# Nanobody variants against bacterial thioredoxin

A tryptophan in a surface loop, next to a cysteine, was the most distinctive residue of this site on bacterial thioredoxin, a small redox protein. The binder was a 115-residue nanobody.

Target sequence: MASPNVIEFSETNFSQEVASGTLVVADFWAPWCGPCRQLSPVIDKIADQYAGKVKVGKVNVDENMELATKYDVATIPRIMLFKGNDQPIFLHVGTIDPTSLTKVIDQNI

Starting nanobody: QLQLVESGGGLVQAGGSMRLSCAASRNVPIVYMGWHRQAPGKQRELVAKIIDGRASYADSVKGRFTISRDNTKNTVYLQMNSLKVEDTAVYYCAAVTLEDFRFYWGQGTQVTVSS

Co-folded model of the target and the binder:
Amino acid sequence: MASPNVIEFSETNFSQEVASGTLVVADFWAPWCGPCRQLSPVIDKIADQYAGKVKVGKVNVDENMELATKYDVATIPRIMLFKGNDQPIFLHVGTIDPTSLTKVIDQNI
Amino acid sequence: QLQLVESGGGLVQAGGSMRLSCAASRNVPIVYMGWHRQAPGKQRELVAKIIDGRASYADSVKGRFTISRDNTKNTVYLQMNSLKVEDTAVYYCAAVTLEDFRFYWGQGTQVTVSS
């Protein structure tokens, strides 16, 4: 079980969350993906660090293929940042360390 | 690169059966194989998948469709029984390899169910 601060994004809530104006960090992943599971502690740490300031969550592409298709998620894991609309302002393919992700987040708050 | 080739589609009367096949071009470890479909004017939807030998199905096809995999041939099958007009769609094979965790898609095969 991940941090309680990690939002479960889905096709039902994603549009509202990215349009809210608060910075959104979205991790596109699947349970059968080893590198995705290795990234999970980084996402947990970031969610806890930015609780109340940034919305941090995960999109399970296995359960949300329409959303994955919309954003051309051809490989996983993949991290995207959103602020105020459904066009991402940042894209990272693969795993990322917490320091690098923190720098990107701080630049866009 | 992995190529997926679907076969077995065509025209069938409602209540009939059809079997789709999807062959992978290389013998590589595959973590995900599945069938998706797209009806005219609708978004692509999951039909059935196999992950670690475990099959799962969309509610609309449970009890009528069976997915199976032959690991020795890197081939996945979709047996479709009791077909309905609403099953009419282009059916796409999808796979993800352990090498790159990339989604590979076939070109699709048309299934048309006439009443």

All structures and binding effects described here came from computation, not from experiment. Residues are numbered sequentially along each chain, without an antibody numbering scheme.

At the start, the target's Trp32 was surrounded by residues from the nanobody's binding loops: Val31 and Tyr32 in CDR1, Ile51 in CDR2, and Val96 and Phe103 in CDR3. The CDR3 backbone formed hydrogen bonds with target Ala74 and Ile76, while the framework met a target helix at Met65 and Glu66. Each mutant was made from the best design so far, called the parent, and compared with it. All changes were in the nanobody.

Mutant 1. V96Q+R102G altered CDR3, where Val96 lay against target Trp32 and Arg102 against Thr75. By the model, this mutant was less likely to bind than the parent, and it had no reliable pose. Glutamine may have been too polar beside the tryptophan, or glycine may have loosened the loop.

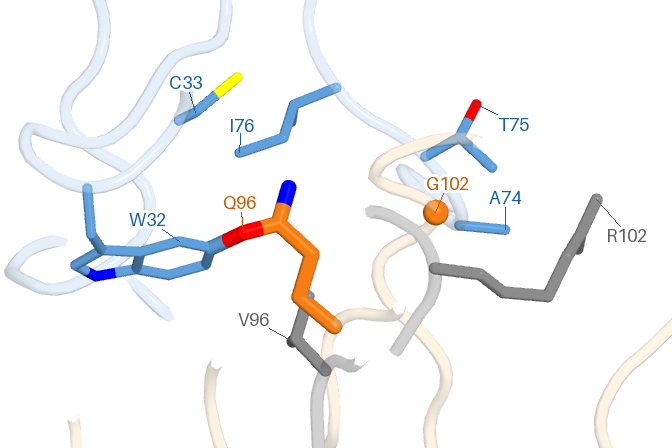
V96Q+R102G, with old side chains in gray, new ones in orange, and target residues including Trp32 and Thr75 in blue. These views use one predicted model apiece and draw its polar contacts as dashes; a bond that most other predictions lack is treated as absent in the text.

Mutant 2. K49F+D100S+F103Q replaced Lys49 in CDR2, which formed a salt bridge with target Asp62; Asp100, which grazed Thr75; and Phe103, which contacted Trp32, Val61 and Met65. The model rated binding less likely and could not place the nanobody with confidence. Losing either the charge pair or the hydrophobic ring at 103 could have been responsible.

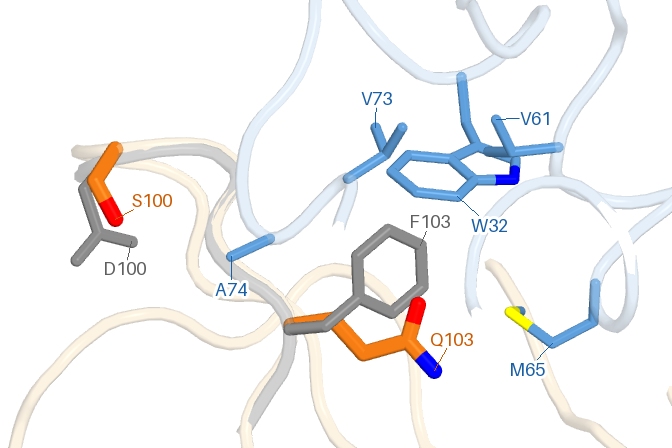
F103Q and D100S, laid onto the parent's pose, near target Trp32, Val61 and Met65.

Mutant 3. R102A+F103Y shortened the arginine beside target Thr75 and added a hydroxyl to the ring facing Trp32, Val61 and Met65. Binding was predicted to be less likely, with no dependable structure. The hydroxyl may have suited that nonpolar patch poorly, though the missing arginine was also a candidate.

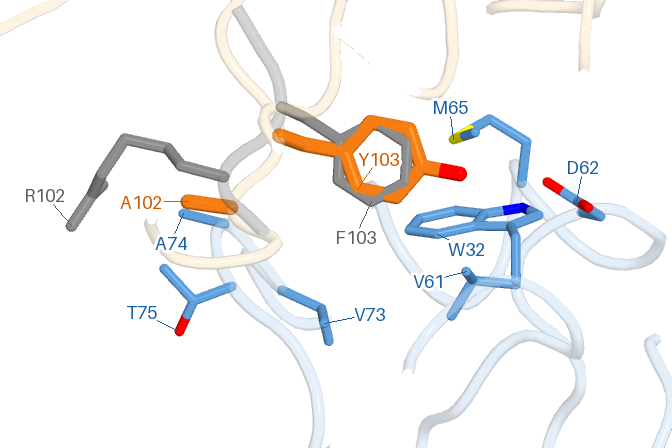
R102A+F103Y with target Trp32, Val61, Met65 and Thr75.

Mutant 4. V31E+I51L changed CDR1 and CDR2 residues that both rested on target Trp32. The pair came out less likely to bind in the model, and its contacts remained uncertain. A charge beside the indole ring seemed a plausible cause, but leucine's different branching could also have mattered.

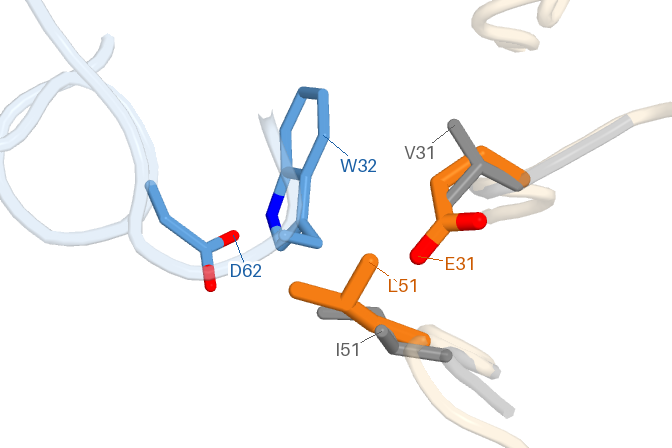
V31E+I51L, laid onto the parent's pose, beside target Trp32 and Asp62.

Mutant 5. F101Q+R102F in effect moved an aromatic ring one step along CDR3. Phe101 had covered target Cys33 and Pro35 and shared a backbone hydrogen bond with Ile76, while Arg102 had touched Thr75. The computed chance of binding fell, and no clear pose emerged. A ring at 102 probably could not substitute for one at 101, since neighboring side chains in an extended segment point opposite ways.

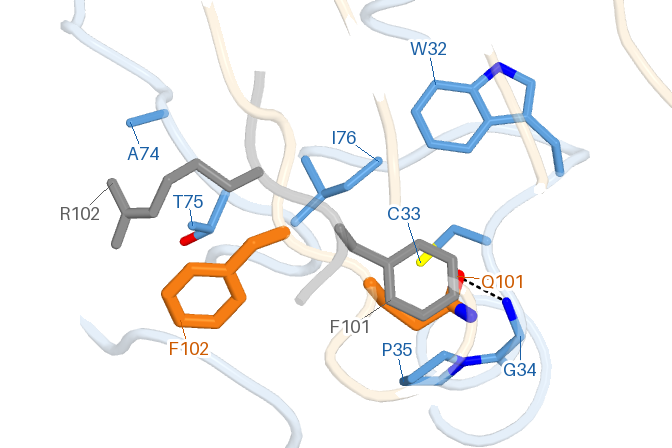
F101Q+R102F near target Cys33, Pro35, Thr75 and Ile76.

Mutant 6. V31I+F103V enlarged a valine touching target Trp32 and shrank the residue spanning Trp32, Val61 and Met65. The model judged this mutant less likely to bind, leaving its placement unresolved. Both positions stayed hydrophobic, so size or shape was the more probable difficulty.

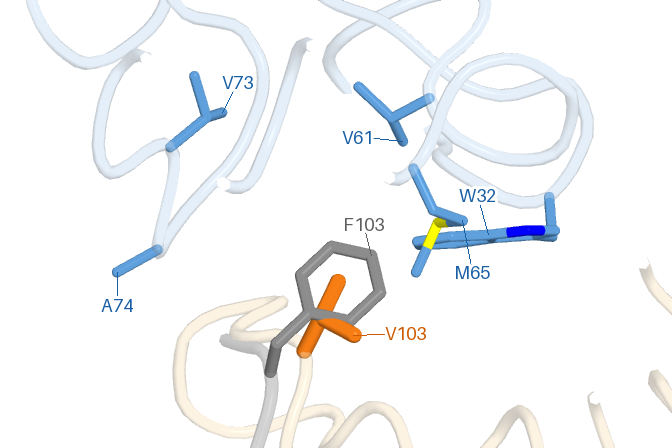
F103V facing target Trp32, Val61 and Met65.

Mutant 7. Y32M+K49T removed the nanobody's Tyr32 ring from target Trp32 and its lysine from Asp62. The result was less likely to bind, by the model, and gave no trustworthy complex. Short, neutral threonine could not form a salt bridge, and methionine may have been a poor replacement for a flat ring.

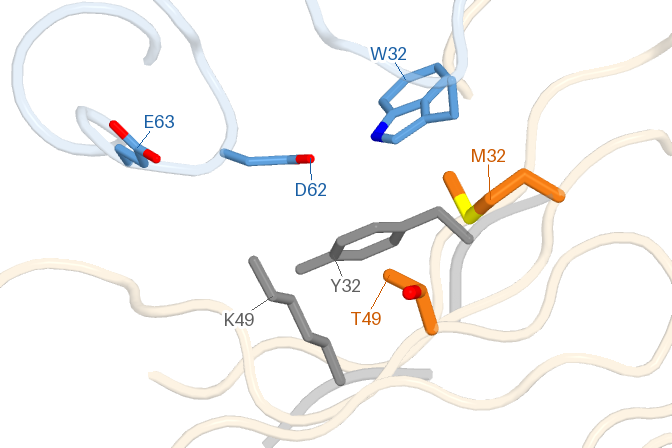
Y32M+K49T with target Trp32, Asp62 and Glu63.

Mutant 8. V31P+Y32W changed adjacent CDR1 residues, each in contact with target Trp32. Prediction made this mutant less likely to bind than the parent. Its pose was uncertain, but proline could have strained the loop, or the added tryptophan could have crowded the target's own.

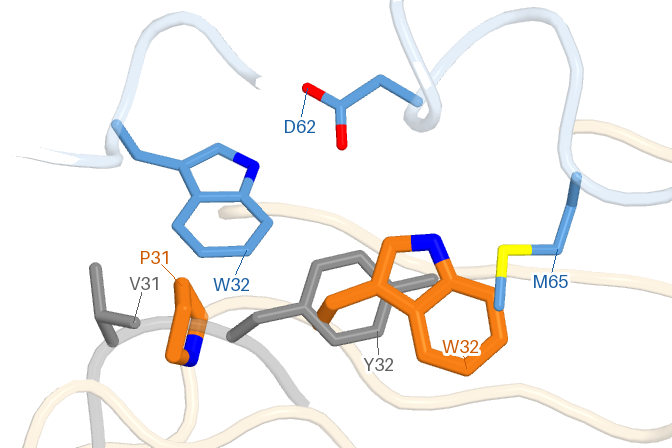
V31P+Y32W near target Trp32, Asp62 and Met65.

Mutant 9. K49H+F101M+F103W replaced the partner of target Asp62, the ring over Cys33 and Pro35, and the ring against Trp32, Val61 and Met65. The modelled likelihood of binding dropped, with no convincing arrangement of the chains. Histidine, usually uncharged, probably replaced lysine poorly, although either CDR3 change might have disturbed the fit.

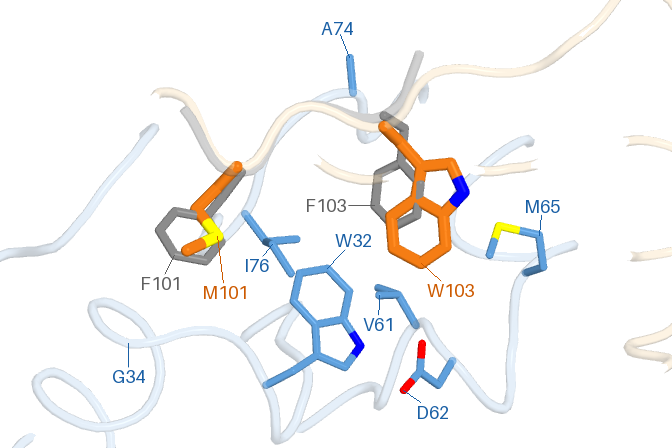
F101M and F103W with target Trp32, Val61, Met65 and Ile76.

Mutant 10. I51V+D100N+F101Y trimmed a side chain on target Trp32, neutralized the aspartate that brushed Thr75, and added a hydroxyl to the ring over Cys33 and Pro35. By the model, it was more likely to bind, and it became the parent. Tyr101 kept the old contacts, reached target Trp32 and formed a hydrogen bond to the Gly34 backbone. Val51 still met Trp32, Asn100 only skimmed Thr75 and Ile76, and Phe103 gained contact with Ile76. The tyrosine offered the most visible explanation, but the three changes came together.

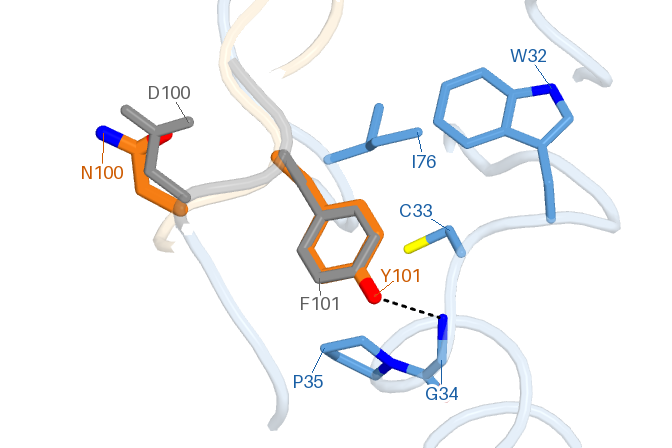
F101Y and D100N beside target Trp32, Cys33, Gly34, Pro35 and Ile76.

Mutant 11. Y32W+Y101F enlarged the CDR1 ring on target Trp32 and removed the hydroxyl from the residue bonded to Gly34. The model found binding less likely. The new tryptophan kept the Trp32 contact and added a hydrogen bond to target Asp62, but Phe101 lacked the bonds to both Gly34 and Ile76. Those losses may have outweighed the gain.

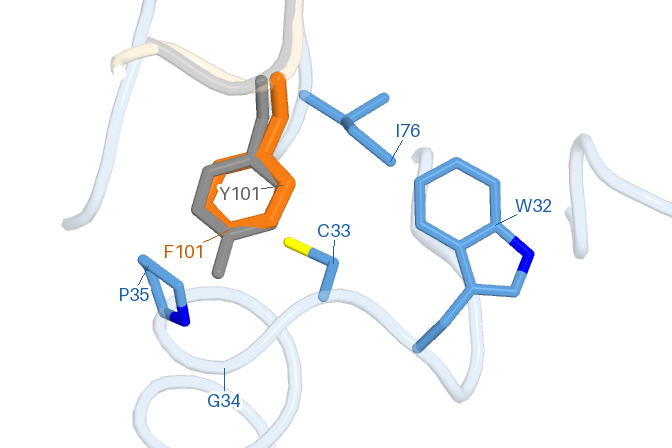
Y101F with target Trp32, Gly34, Pro35 and Ile76.

Mutant 12. V31P+A55T replaced a valine against target Trp32 and a CDR2 alanine with no consistent target contact. This combination was computed to be less likely to bind. Pro31 still touched Trp32 and Thr55 made no lasting contact, but Val51 lost its contact with Trp32 and Tyr101 its bond to Gly34. Proline may have shifted how the loops sat around the tryptophan.

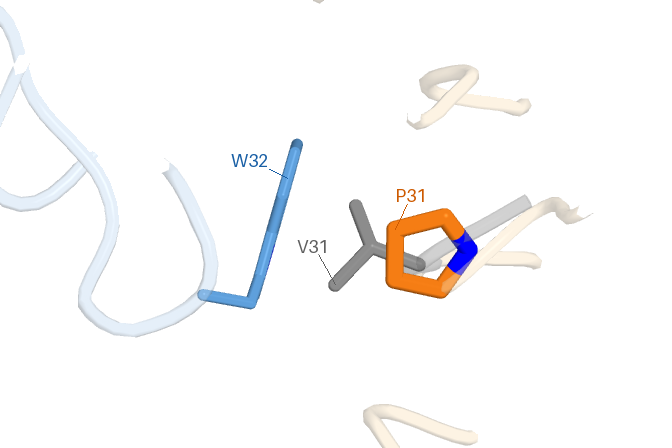
V31P beside target Trp32, with the parent laid onto the mutant's pose.

Mutant 13. Y32V+F103I exchanged two rings for branched aliphatic side chains. Nanobody Tyr32 had leaned on target Trp32, and Phe103 on Trp32, Val61 and Ile76. Binding became far less likely in the model, which offered no credible pose. Removing both rings may have left too little surface against the tryptophan.

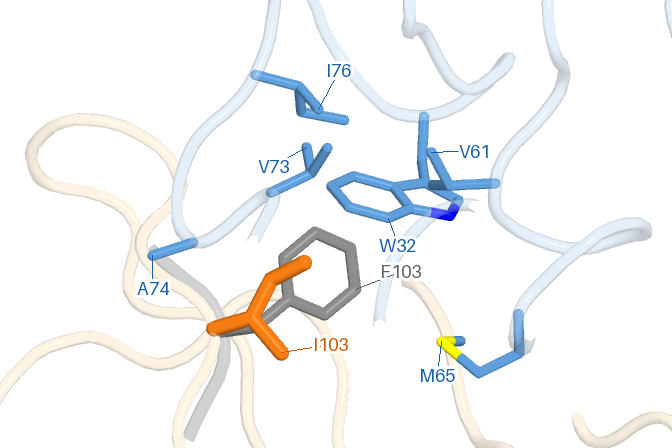
F103I near target Trp32, Val61, Met65 and Ile76.

Mutant 14. N100L+F103I paired the same replacement of Phe103 with leucine in place of the asparagine that skimmed target Thr75 and Ile76. The model rated it far more likely to bind, and both changes were carried forward. Ile103 lay against target Met65 and kept the backbone bond to Ala74, while Leu100 remained peripheral. Nanobody Tyr32 gained contact with Met65, Tyr101 pressed against Ile76 but lost its Gly34 bond, and framework Arg44 replaced Gln43 against Glu66. The interface seemed to have settled into a different fit. The contrast with mutant 13 suggested that Ile103 needed Tyr32, Leu100 or both.

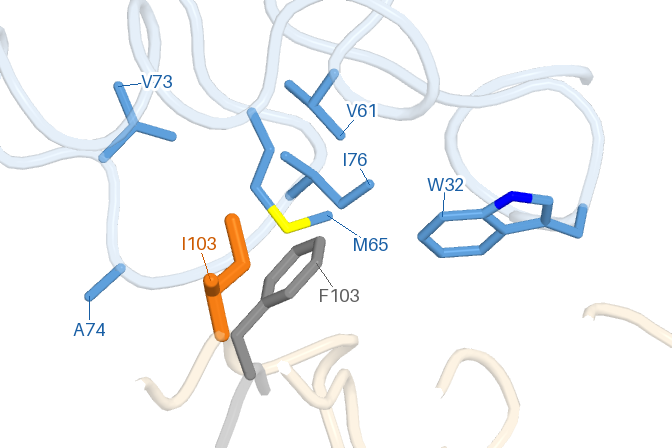
F103I with target Trp32, Val61, Met65 and Ala74.

Mutant 15. L100Q+Y101N put polar amides in place of the leucine at the edge of target Thr75 and Ile76 and the tyrosine covering Trp32, Cys33, Pro35 and Ile76. It was predicted to be far less likely to bind than the new parent, and could not be positioned reliably. Asparagine was probably too small and polar to cover that surface.

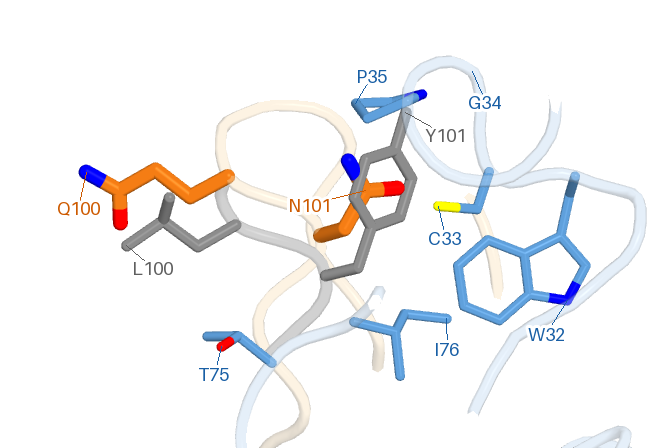
L100Q+Y101N near target Trp32, Cys33, Pro35 and Ile76.

Mutant 16. K49F+A94F+I103Y introduced three aromatic rings. Lys49 had bonded to both the side chain and backbone of target Asp62, while in CDR3 Ala94 had grazed Met65 and Ile103 had rested on it. The modelled chance of binding fell steeply, and the geometry was left in doubt. A lost salt bridge and crowding around Met65 were both plausible causes.

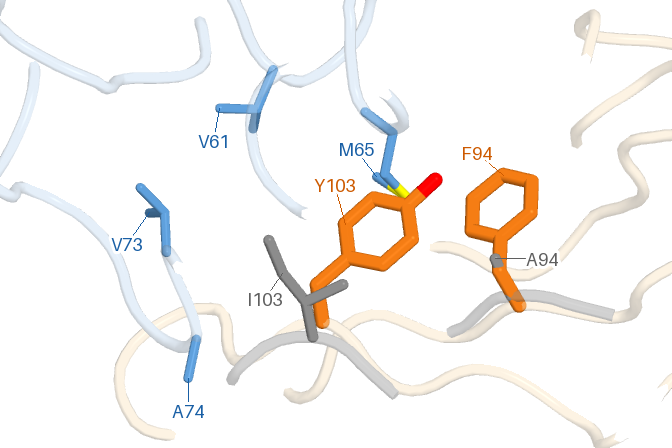
I103Y and A94F, laid onto the parent's pose, near target Val61, Met65 and Ala74.

Mutant 17. Y32L+V96I+Y101H altered side chains surrounding target Trp32, of which Tyr32 also reached Met65 and Tyr101 reached Cys33, Pro35 and Ile76. By the model, binding was far less likely, with no well-defined complex. Replacing both tyrosines while enlarging the valine probably spoiled the fit around the indole.

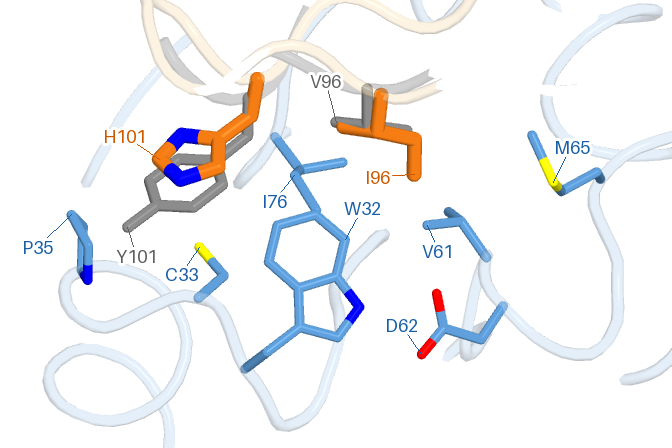
Y101H and V96I with target Trp32, Cys33, Pro35 and Met65.

Mutant 18. R102S+I103P replaced the arginine on target Thr75 and the isoleucine that touched Met65 and shared a backbone bond with Ala74. This mutant was much less likely to bind, according to the model, and its contacts could not be assigned. Proline lacks a backbone NH and restricts the chain, so it may have broken the pairing with Ala74.

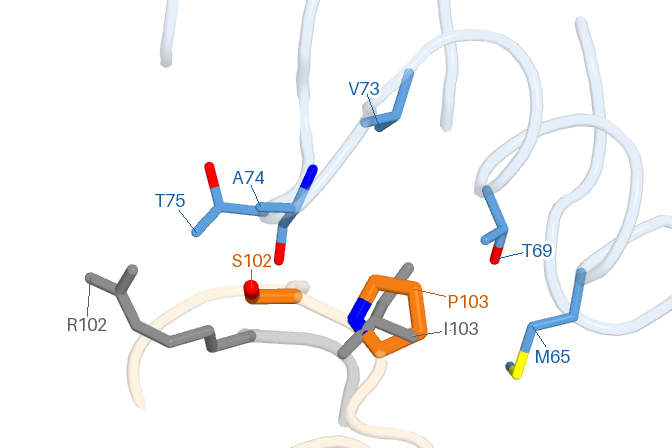
R102S+I103P, laid onto the parent's pose, near target Met65, Ala74 and Thr75.

The best design overall was mutant 14, which differed from the start by I51V+D100L+F101Y+F103I. The model rated it far more likely to bind than the starting nanobody, although its interface was predicted with only moderate confidence.

Final nanobody: QLQLVESGGGLVQAGGSMRLSCAASRNVPIVYMGWHRQAPGKQRELVAKIVDGRASYADSVKGRFTISRDNTKNTVYLQMNSLKVEDTAVYYCAAVTLELYRIYWGQGTQVTVSS

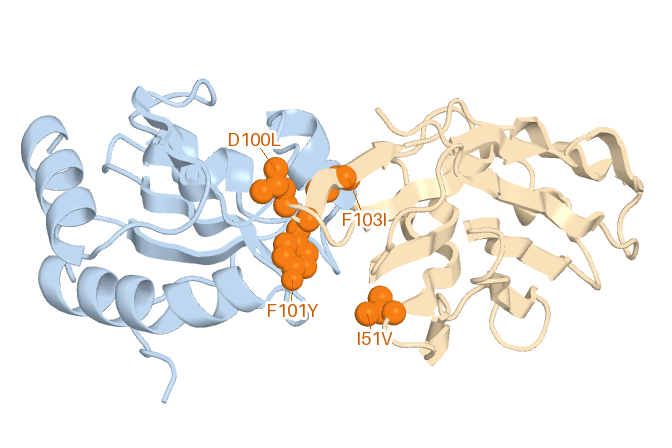
The whole final complex, with the target in pale blue, the nanobody in pale orange, and side chains that differ from the start as orange spheres.

Against this target, the predictions favored a close, largely hydrophobic enclosure for Trp32, supplied by nanobody Val31, Tyr32, Val51, Val96 and Tyr101. Tyrosine was the preferred residue at binder positions 32 and 101, the latter also covering target Cys33, Pro35 and Ile76. Backbone hydrogen bonds from positions 101 and 103 held CDR3 along target Ile76 and Ala74, with Arg102 against Thr75 between them. Isoleucine at 103 suited target Met65 when accompanied by Tyr32 and Leu100.

Around that core, the predictions favored keeping Lys49 opposite target Asp62. The framework also took part in the final model, with His36 and Arg44 meeting target Glu66 and Trp105 meeting Met65 and Thr69, though none of these was varied.

The combinations to avoid, by the model, were those that removed Lys49 or Arg102, replaced either tyrosine, put glutamate or proline at 31, or put glutamine, proline, tyrosine or tryptophan at 103. Because every mutant carried several changes, these preferences were firmer for the combinations than for any single residue.